# Nanobody substitutions against an LPP20-like lipoprotein

The target is a lipoprotein LPP20-like domain-containing protein from Rhodobacterales.

Target sequence: MTGIGFSQVAGQPGRTLNERRLMAMRAARLDAMRDLAEQVHGLRLDSRTTVRDAVAVNDQIAGAVSGSIRGARLVRITPKGEDSYEVELALDADAVGYIVKAARQR

Starting nanobody, numbered sequentially: QVQLQESGGGLVQAGGSLRLSCAASGSVSSISYSGWYRQAPGKEREFVAAIYRRGSLLYADSVKGRFTISRDNAKNTVYLQMNSLKPEDTAVYYCAVRVSSSDSKDYWGQGTQVTVSS

Predicted complex (target, then binder):
């Protein structure tokens, strides 16, 4: 499972170009984490329930999802145009399996 | 697998407009972003615009304010509206998508020629 995020340098805080570039890379990583979160919350537990439903009623599941996404592997950072960054993150099959298993348990 | 078909290229005078279309078929539900790239003769392929699964838009500085990317999810089609065209916009325009559930591969169309005469 991969998430992709983007940010532009021009919209970032910082007094120097290098500071704004670093902030853009962080923002792009956060955007990629949000993309992963949307995909993870959409994972089905059965024909009627998703991980989102489990997260809504169980803080331990919410913590497991959040922790797994924070630990997502960096696949690449790619400059786009003159002042934008793309970040790709991955959750492997074991991380996805852990989330689904945890969401099915009480 | 994703298959891409570009259309809408052609010859136009400077200051004119064109609208490119890119229709996607196959495994379209796993597309993480769609975008446009262009390549002029003797130059490297360059990024033009992208639209992401979460709806974020990104433009190259050279086209900001003149080009608009949009998406019709019901038709699995991405559009590039190109206004105020300049001779330096002359290139082959490629549609590209990334599939997040496969090998993280980019899929490319065959390209459509855009020629802007002075």
């Amino acid at each position: 499972m991969t998430g992709i995020g983007f940010s532009q340098v021009a919209g970032q805080p910082g007094r120097t170009l290098n500071e704004r570039r670093l902030m853009a890379m962080r923002a792009a990583r956060l955007d990629a984490m949000r993309d992963l979160a949307e995909q993870v919350h959409g994972l089905r537990l059965d024909s009627r329930t998703t991980v989102r439903d489990a997260v809504a009623v169980n803080d331990q599941i919410a913590g497991a999802v959040s922790g797994s996404i924070r630990g997502a592997r960096l696949v690449r950072i790619t400059p786009k145009g003159e002042d934008s960054y793309e970040v790709e993150l991955a959750l492997d099959a074991d991380a996805v399996g852990y989330i689904v298993k945890a969401a099915r348990q009480r | 697998q994703v298959q891409l078909q570009e259309s809408g290229g052609g010859l136009v005078q400077a200051g004119g407009s064109l609208r490119l279309s890119c229709a996607a078929s196959g495994s379209v539900s796993s597309i993480s972003y769609s975008g446009w790239y262009r390549q002029a003769p003797g130059k490297e392929r360059e990024f033009v615009a992208a639209i992401y699964r979460r709806g974020s838009l990104l433009y190259a500085d050279s086209v900001k304010g003149r080009f608009t990317i949009s998406r019709d999810n019901a038709k699995n089609t991405v559009y590039l509206q190109m206004n105020s065209l300049k001779p330096e916009d002359t290139a082959v325009y490629y549609c590209a998508v990334r599939v997040s559930s496969s090998d993280s591969k980019d899929y490319w169309g065959q390209g459509t020629q855009v020629t802007v005469s002075s």

All structures and outcomes here are computed predictions, untested by experiment.

## Round 1: L to A at position 58, S to G at position 102

The predicted call on this pair is greatly enhanced binding, making it the current lead. The starting nanobody cannot be placed reliably on the target. Now A58 in CDR2 rests against target F6, and G102 in CDR3 grazes target M1. Smaller residues may allow a closer fit, though either could be responsible.

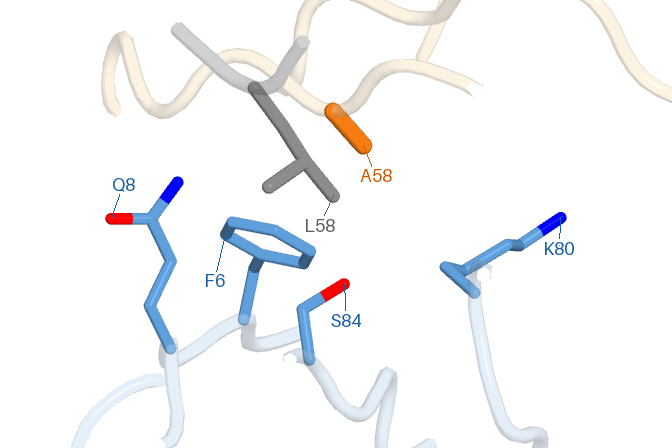
L to A at position 58 near target F6 and K80, with the old side chain gray, the new one orange and target residues blue. Each close-up shows one of several predicted models, with close polar atoms joined by dashes; some don't hold up in repeat predictions, and the text doesn't count them.

## Round 2: R to L at position 53, S to Y at position 56, S to P at position 104

This variant probably binds far less strongly and is discarded. In the current lead, R53 forms a salt bridge with target D35, S56 touches target F6, and S104 hydrogen-bonds to target E88. Leucine and proline cannot supply those polar interactions, and the model finds no dependable pose.

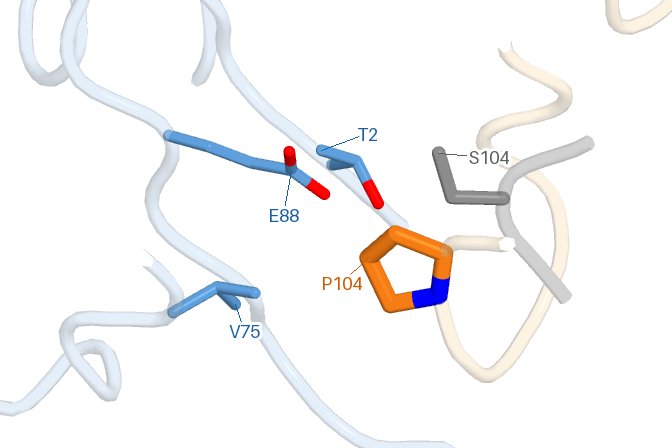
S to P at position 104, with target T2, V75 and E88.

## Round 3: R to G at position 54, Y to H at position 59

With these installed, the nanobody is expected to prove far inferior, so the current lead stands. Binder R54 bridges to D31 and E38 on a target helix, while Y59 has no stable contact. Losing the arginine is therefore the likelier reason the placement becomes uncertain.

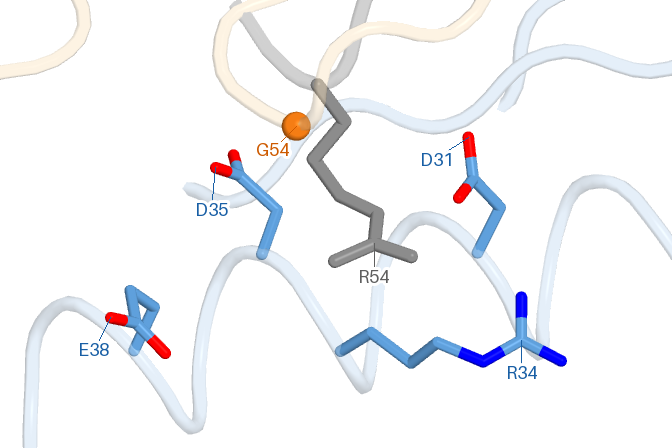
R to G at position 54, with target D31, R34, D35 and E38.

## Round 4: R to Y at position 54, R to K at position 98, S to Q at position 100

Given these substitutions, the model expects sharply diminished binding, and they are dropped. No reliable pose remains. Tyrosine lacks R54's charge, lysine may not reproduce R98's salt bridges to target E86 and E88, and glutamine may be too long to replace S100 against target T2.

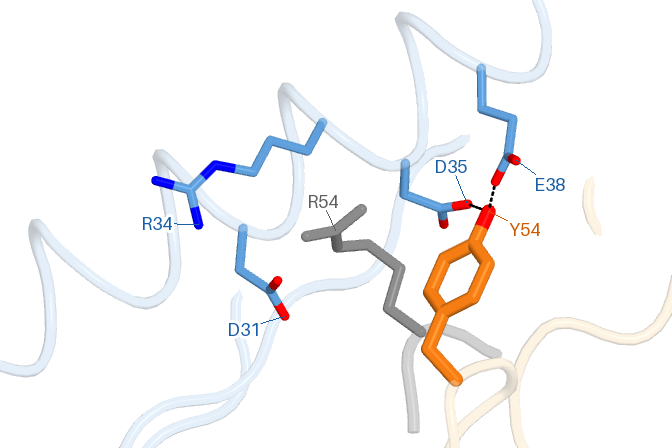
R to Y at position 54, with target D31, R34, D35 and E38.

## Round 5: Y to F at positions 33 and 52, A to L at position 58

Predicted affinity following this trio turns out much lower, and it is rejected. Binder Y33 and Y52 both lie against target I4, and Y52 also hydrogen-bonds to target E86. Phenylalanine cannot make that bond, and leucine restores bulk beside target F6. Any of these changes might explain why the pose becomes uncertain.

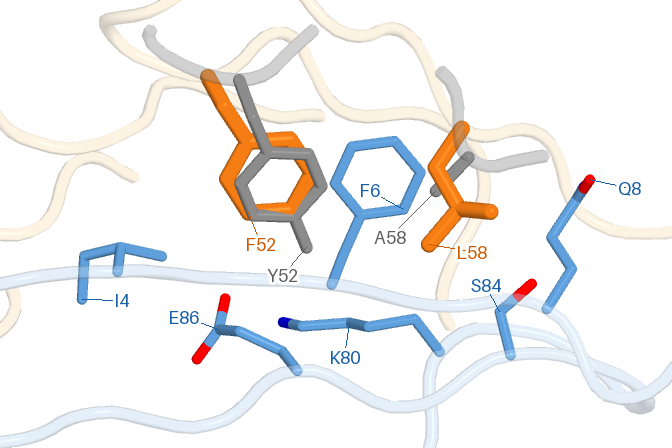
Y to F at position 52 and A to L at position 58, with target I4, F6, K80 and E86.

## Round 6: S to G at position 56

The predicted call on glycine here is essentially no change in binding, so the current lead stays. Binder S56 sits against target F6, whereas glycine only brushes it. That side-chain contact seems dispensable.

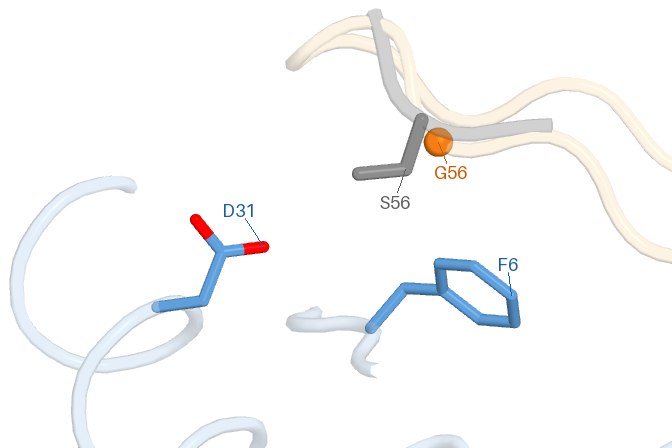
S to G at position 56, with target F6 and D31.

## Round 7: A to S at position 58, S to D at position 104

This double variant probably binds far less strongly and is set aside. Binder S58 still meets target F6, but D104 exchanges a hydrogen bond to target E88 for a negative charge beside it. Repulsion plausibly outweighs D104's new contact with target T2, although a more polar position 58 may also contribute.

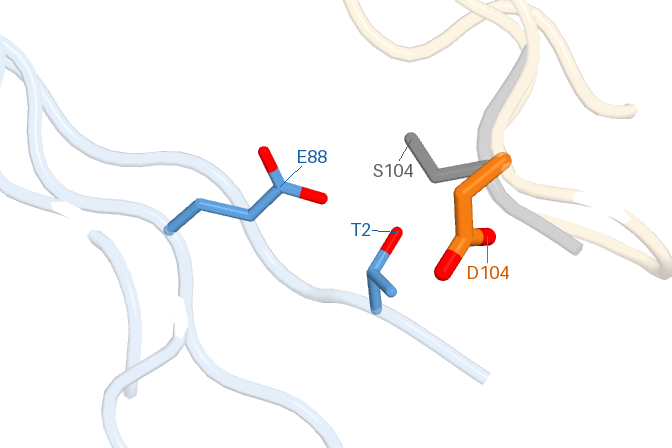
S to D at position 104, with target T2 and E88.

## Round 8: Y to N at position 52, S to K at position 56

With this pair installed, the model predicts a far inferior binder, which is not kept. Asparagine lacks the ring that binder Y52 spreads across target I4, F6 and E86, while lysine brings a long, charged side chain toward target F6. No convincing pose emerges.

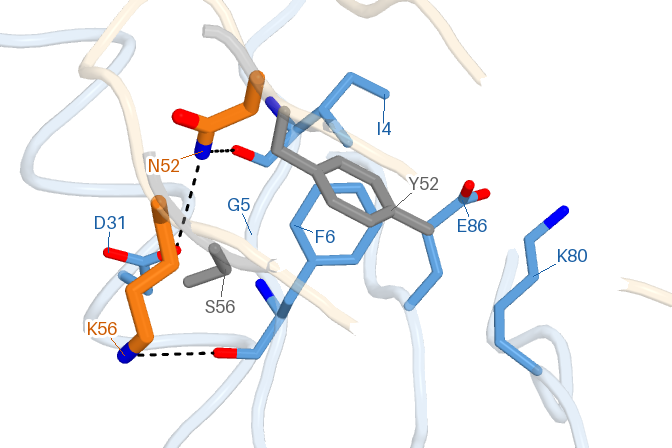
Y to N at position 52 and S to K at position 56, with target I4, F6, D31 and E86.

## Round 9: A to I at position 58, G to E at position 102

Given these substitutions, the model expects greatly diminished binding, and the current lead holds. Binder I58 reaches target K80 as well as F6, and E102 lands beside the like-charged target D92. Binder Y52 loses target F6, and S100 loses its backbone pairing with target T2, suggesting that bulk or repulsion shifts the nanobody.

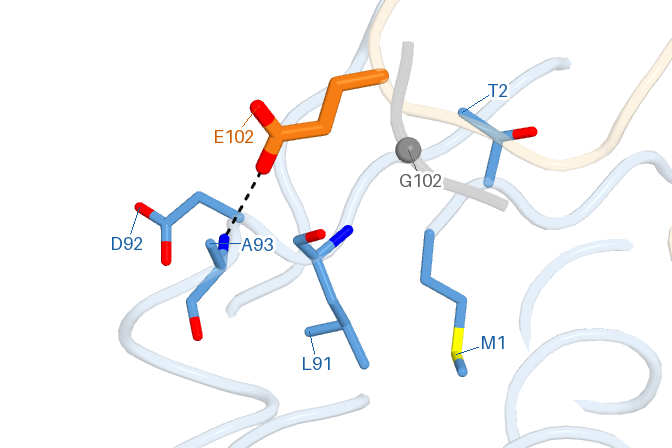
G to E at position 102 near target M1, T2 and D92, with the old binder laid onto the new pose.

## Round 10: S to Q at position 100

Predicted affinity with glutamine here turns out lower, so serine stays. Binder S100 pairs backbone to backbone with target T2 and hydrogen-bonds to target Q39. Glutamine gives up these bonds and leans on target M1 instead. Being polar is apparently not enough at this position.

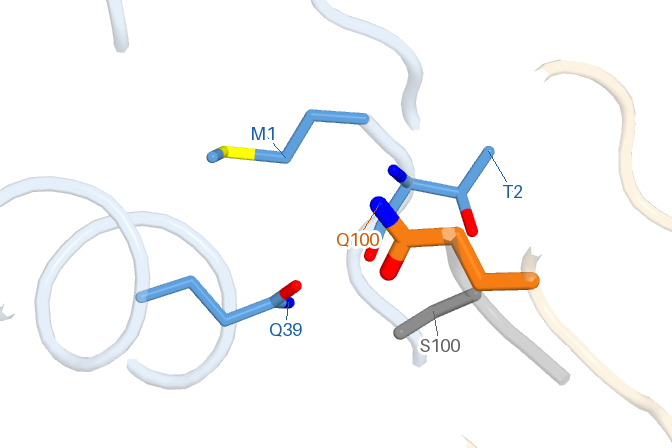
S to Q at position 100, with target M1, T2 and Q39.

## Round 11: Y to V at position 33

The predicted call on valine here is enhanced binding, and this becomes the current lead. In CDR1, Y33 presses against target I4, while the smaller valine only skims it. The contacts alone do not explain the gain.

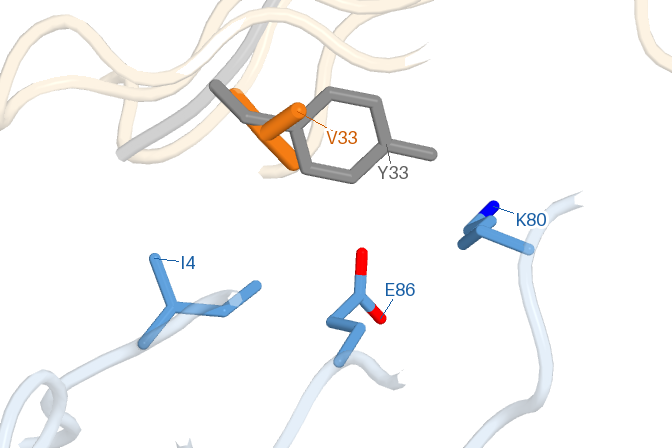
Y to V at position 33, with target I4, K80 and E86.

## Round 12: Y to K at position 52

The lysine variant probably binds far less strongly and is discarded. Lysine could in principle pair with target E86, yet the model cannot settle on a pose. This lone substitution suggests that binder Y52's broad contact with target I4 and F6, together with its hydrogen bond, matters more than a complementary charge.

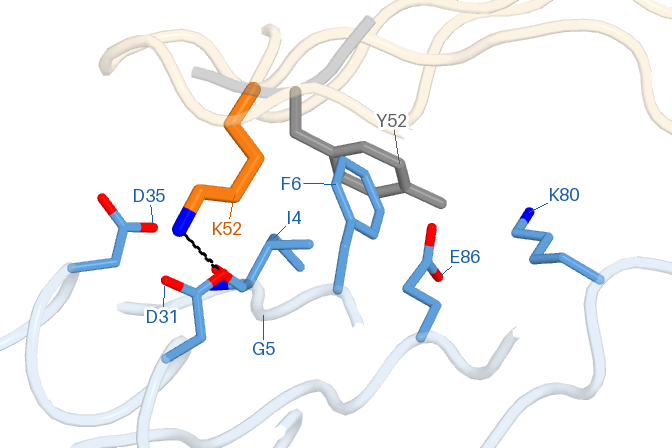
Y to K at position 52, with target I4, F6 and E86.

## Round 13: S to G at positions 32 and 56, S to T at position 101

With this trio installed, the nanobody is predicted to be a superior binder, and it becomes the current lead. The glycines lighten contact with target I4 and F6, and T101 just reaches target Q39. Elsewhere, binder A58 gains target K80, and framework K64 forms a salt bridge with target D83. The nanobody may be seated better, but no single substitution earns the credit, and G56 alone was neutral earlier.

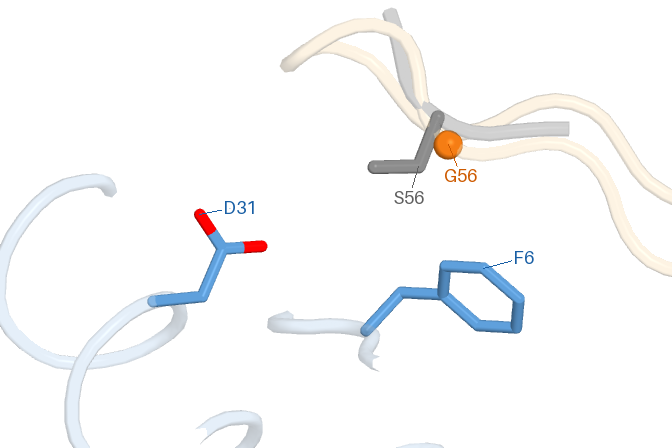
S to G at position 56, with target F6 and D31.

## Round 14: R to S at position 54, V to L at position 99

Given this pair, the model expects sharply diminished binding, so neither is retained. Binder position 99 has only glancing contact with target T2 either way. Serine at 54, however, forfeits the salt bridges to target D31 and E38, the likelier cause. Framework D61 also loses its hydrogen bond to the target E82 backbone.

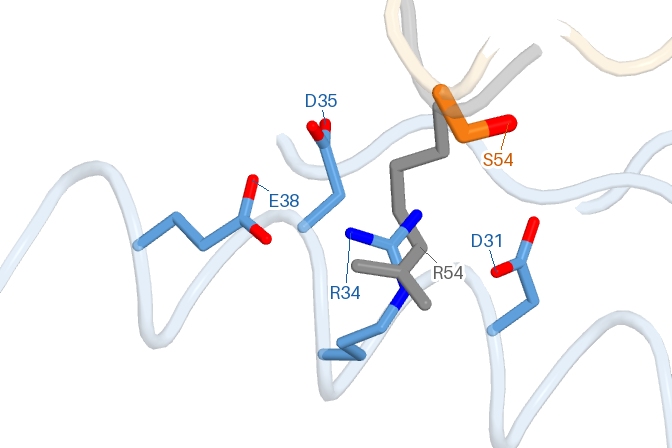
R to S at position 54, with target D31, R34, D35 and E38.

## Round 15: S to I at position 100

Predicted affinity with isoleucine here turns out much lower, and serine again stays. Binder I100 keeps the backbone pairing with target T2 and nestles against target I4, but loses the hydrogen bond to target Q39. Binder V33, R53 and A58 also lose contacts. As with glutamine, a larger side chain seems to disturb the fit.

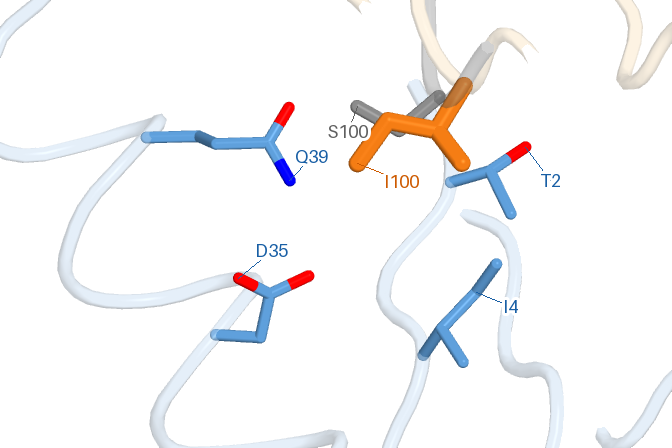
S to I at position 100, with target T2, I4 and Q39.

## Round 16: G to S at position 32, A to L at position 58

The predicted call on these reversions is greatly reduced binding, and they are rejected. Binder position 32 still only grazes target I4. L58 extends beyond target F6 and K80 to Q8 and S84, but binder D61 and S100 lose their hydrogen bonds to target E82 and Q39. The extra bulk may pry the interface out of alignment.

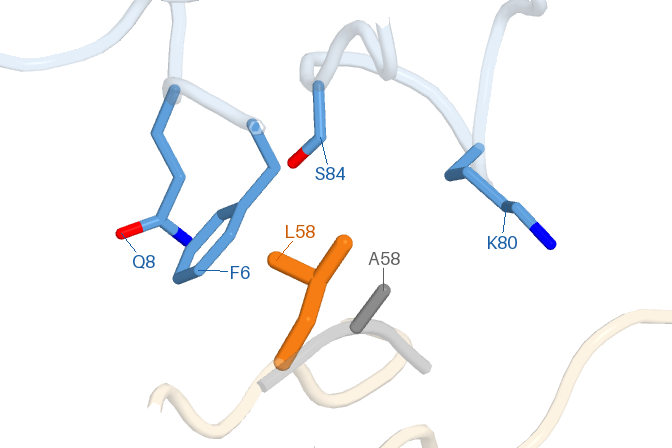
A to L at position 58, with target F6, Q8, K80 and S84.

## Round 17: Y to F at position 52, R to H at position 53, S to A at position 104

This variant probably binds far less strongly, leaving the current lead in place. Binder F52 preserves the ring contacts but not the hydrogen bond to target E86. H53 loses the salt bridge to target D35, and A104 trades a hydrogen bond with target E88 for a backbone-mediated one with target R76. Shape alone seems insufficient without the polar links.

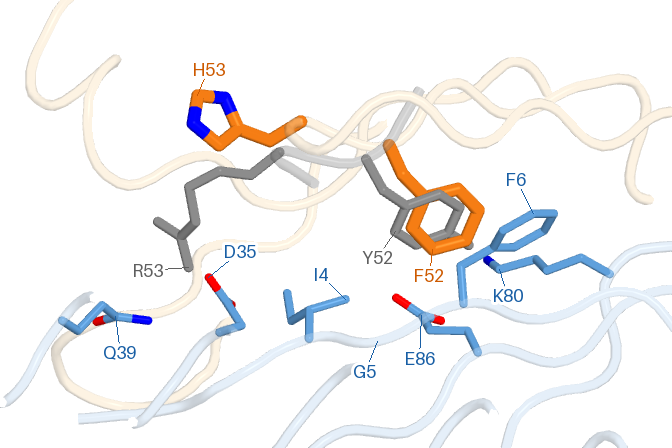
Y to F at position 52 and R to H at position 53, with target F6, D35, Q39 and E86.

## Round 18: Y to H at position 52, R to W at position 54, G to I at position 56

With these installed, the nanobody is expected to prove far inferior and is dropped. Histidine shortens binder position 52's reach toward target E86, tryptophan removes the charge facing target D31 and E38, and isoleucine may crowd target F6. The resulting pose is too uncertain to interpret.

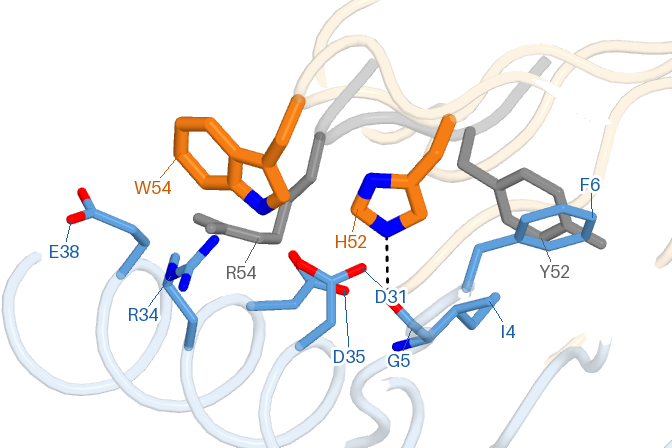
Y to H at position 52 and R to W at position 54, with target F6, D31, R34 and E38.

## Round 19: R to Q at position 53, R to S at position 98

Given this pair, the model expects greatly diminished binding, so the arginines stay. Neutral replacements cannot sustain binder R53's salt bridge to target D35 or R98's to target E86 and E88, which may be why no trustworthy pose appears.

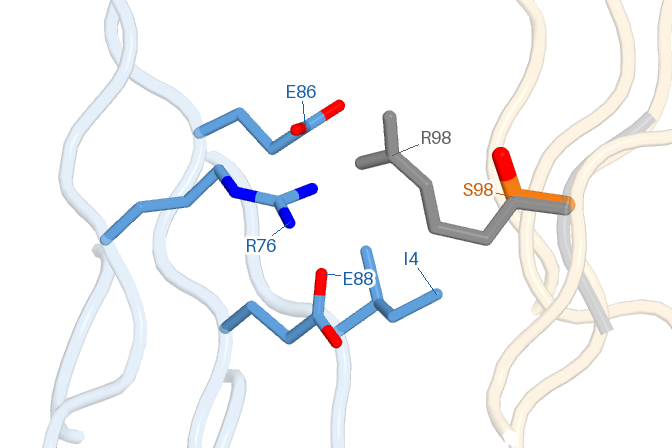
R to S at position 98 near target I4, R76, E86 and E88, with the variant laid onto the earlier design's pose.

## The final design

The best design combines the substitutions from rounds 1, 11 and 13. It has a confidently modelled interface and is predicted to bind far better than the start.

Final sequence: QVQLQESGGGLVQAGGSLRLSCAASGSVSSIGVSGWYRQAPGKEREFVAAIYRRGGLAYADSVKGRFTISRDNAKNTVYLQMNSLKPEDTAVYYCAVRVSTGDSKDYWGQGTQVTVSS

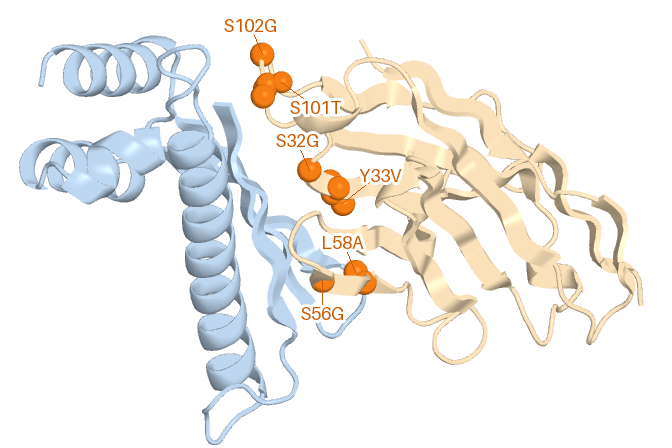
The whole final complex, with the target pale blue, the binder pale orange and side chains that differ from the start as orange spheres.

## What this target wants

The predictions favor arginines facing the target's acidic residues: binder R53 and R54 against helical D35, D31 and E38, and R98 against E86 and E88 on a strand. These were only changed alongside other positions, so their individual importance is inferred. Framework D61 and K64 add polar links to the target loop at E82 and D83.

Single substitutions support tyrosine at binder position 52, covering target I4 and F6 while bonding to E86, and a small serine at 100, bonding to target T2 and Q39. Serine at 104 appears to suit target E88.

Around these anchors, the predictions favor compact binder residues: valine at 33, alanine at 58, and glycine tolerated at 32, 56 and 102. They disfavor bulk at 58 or 100, acidic side chains near target E88 or D92, and extra surface contact gained at the cost of hydrogen bonds and salt bridges.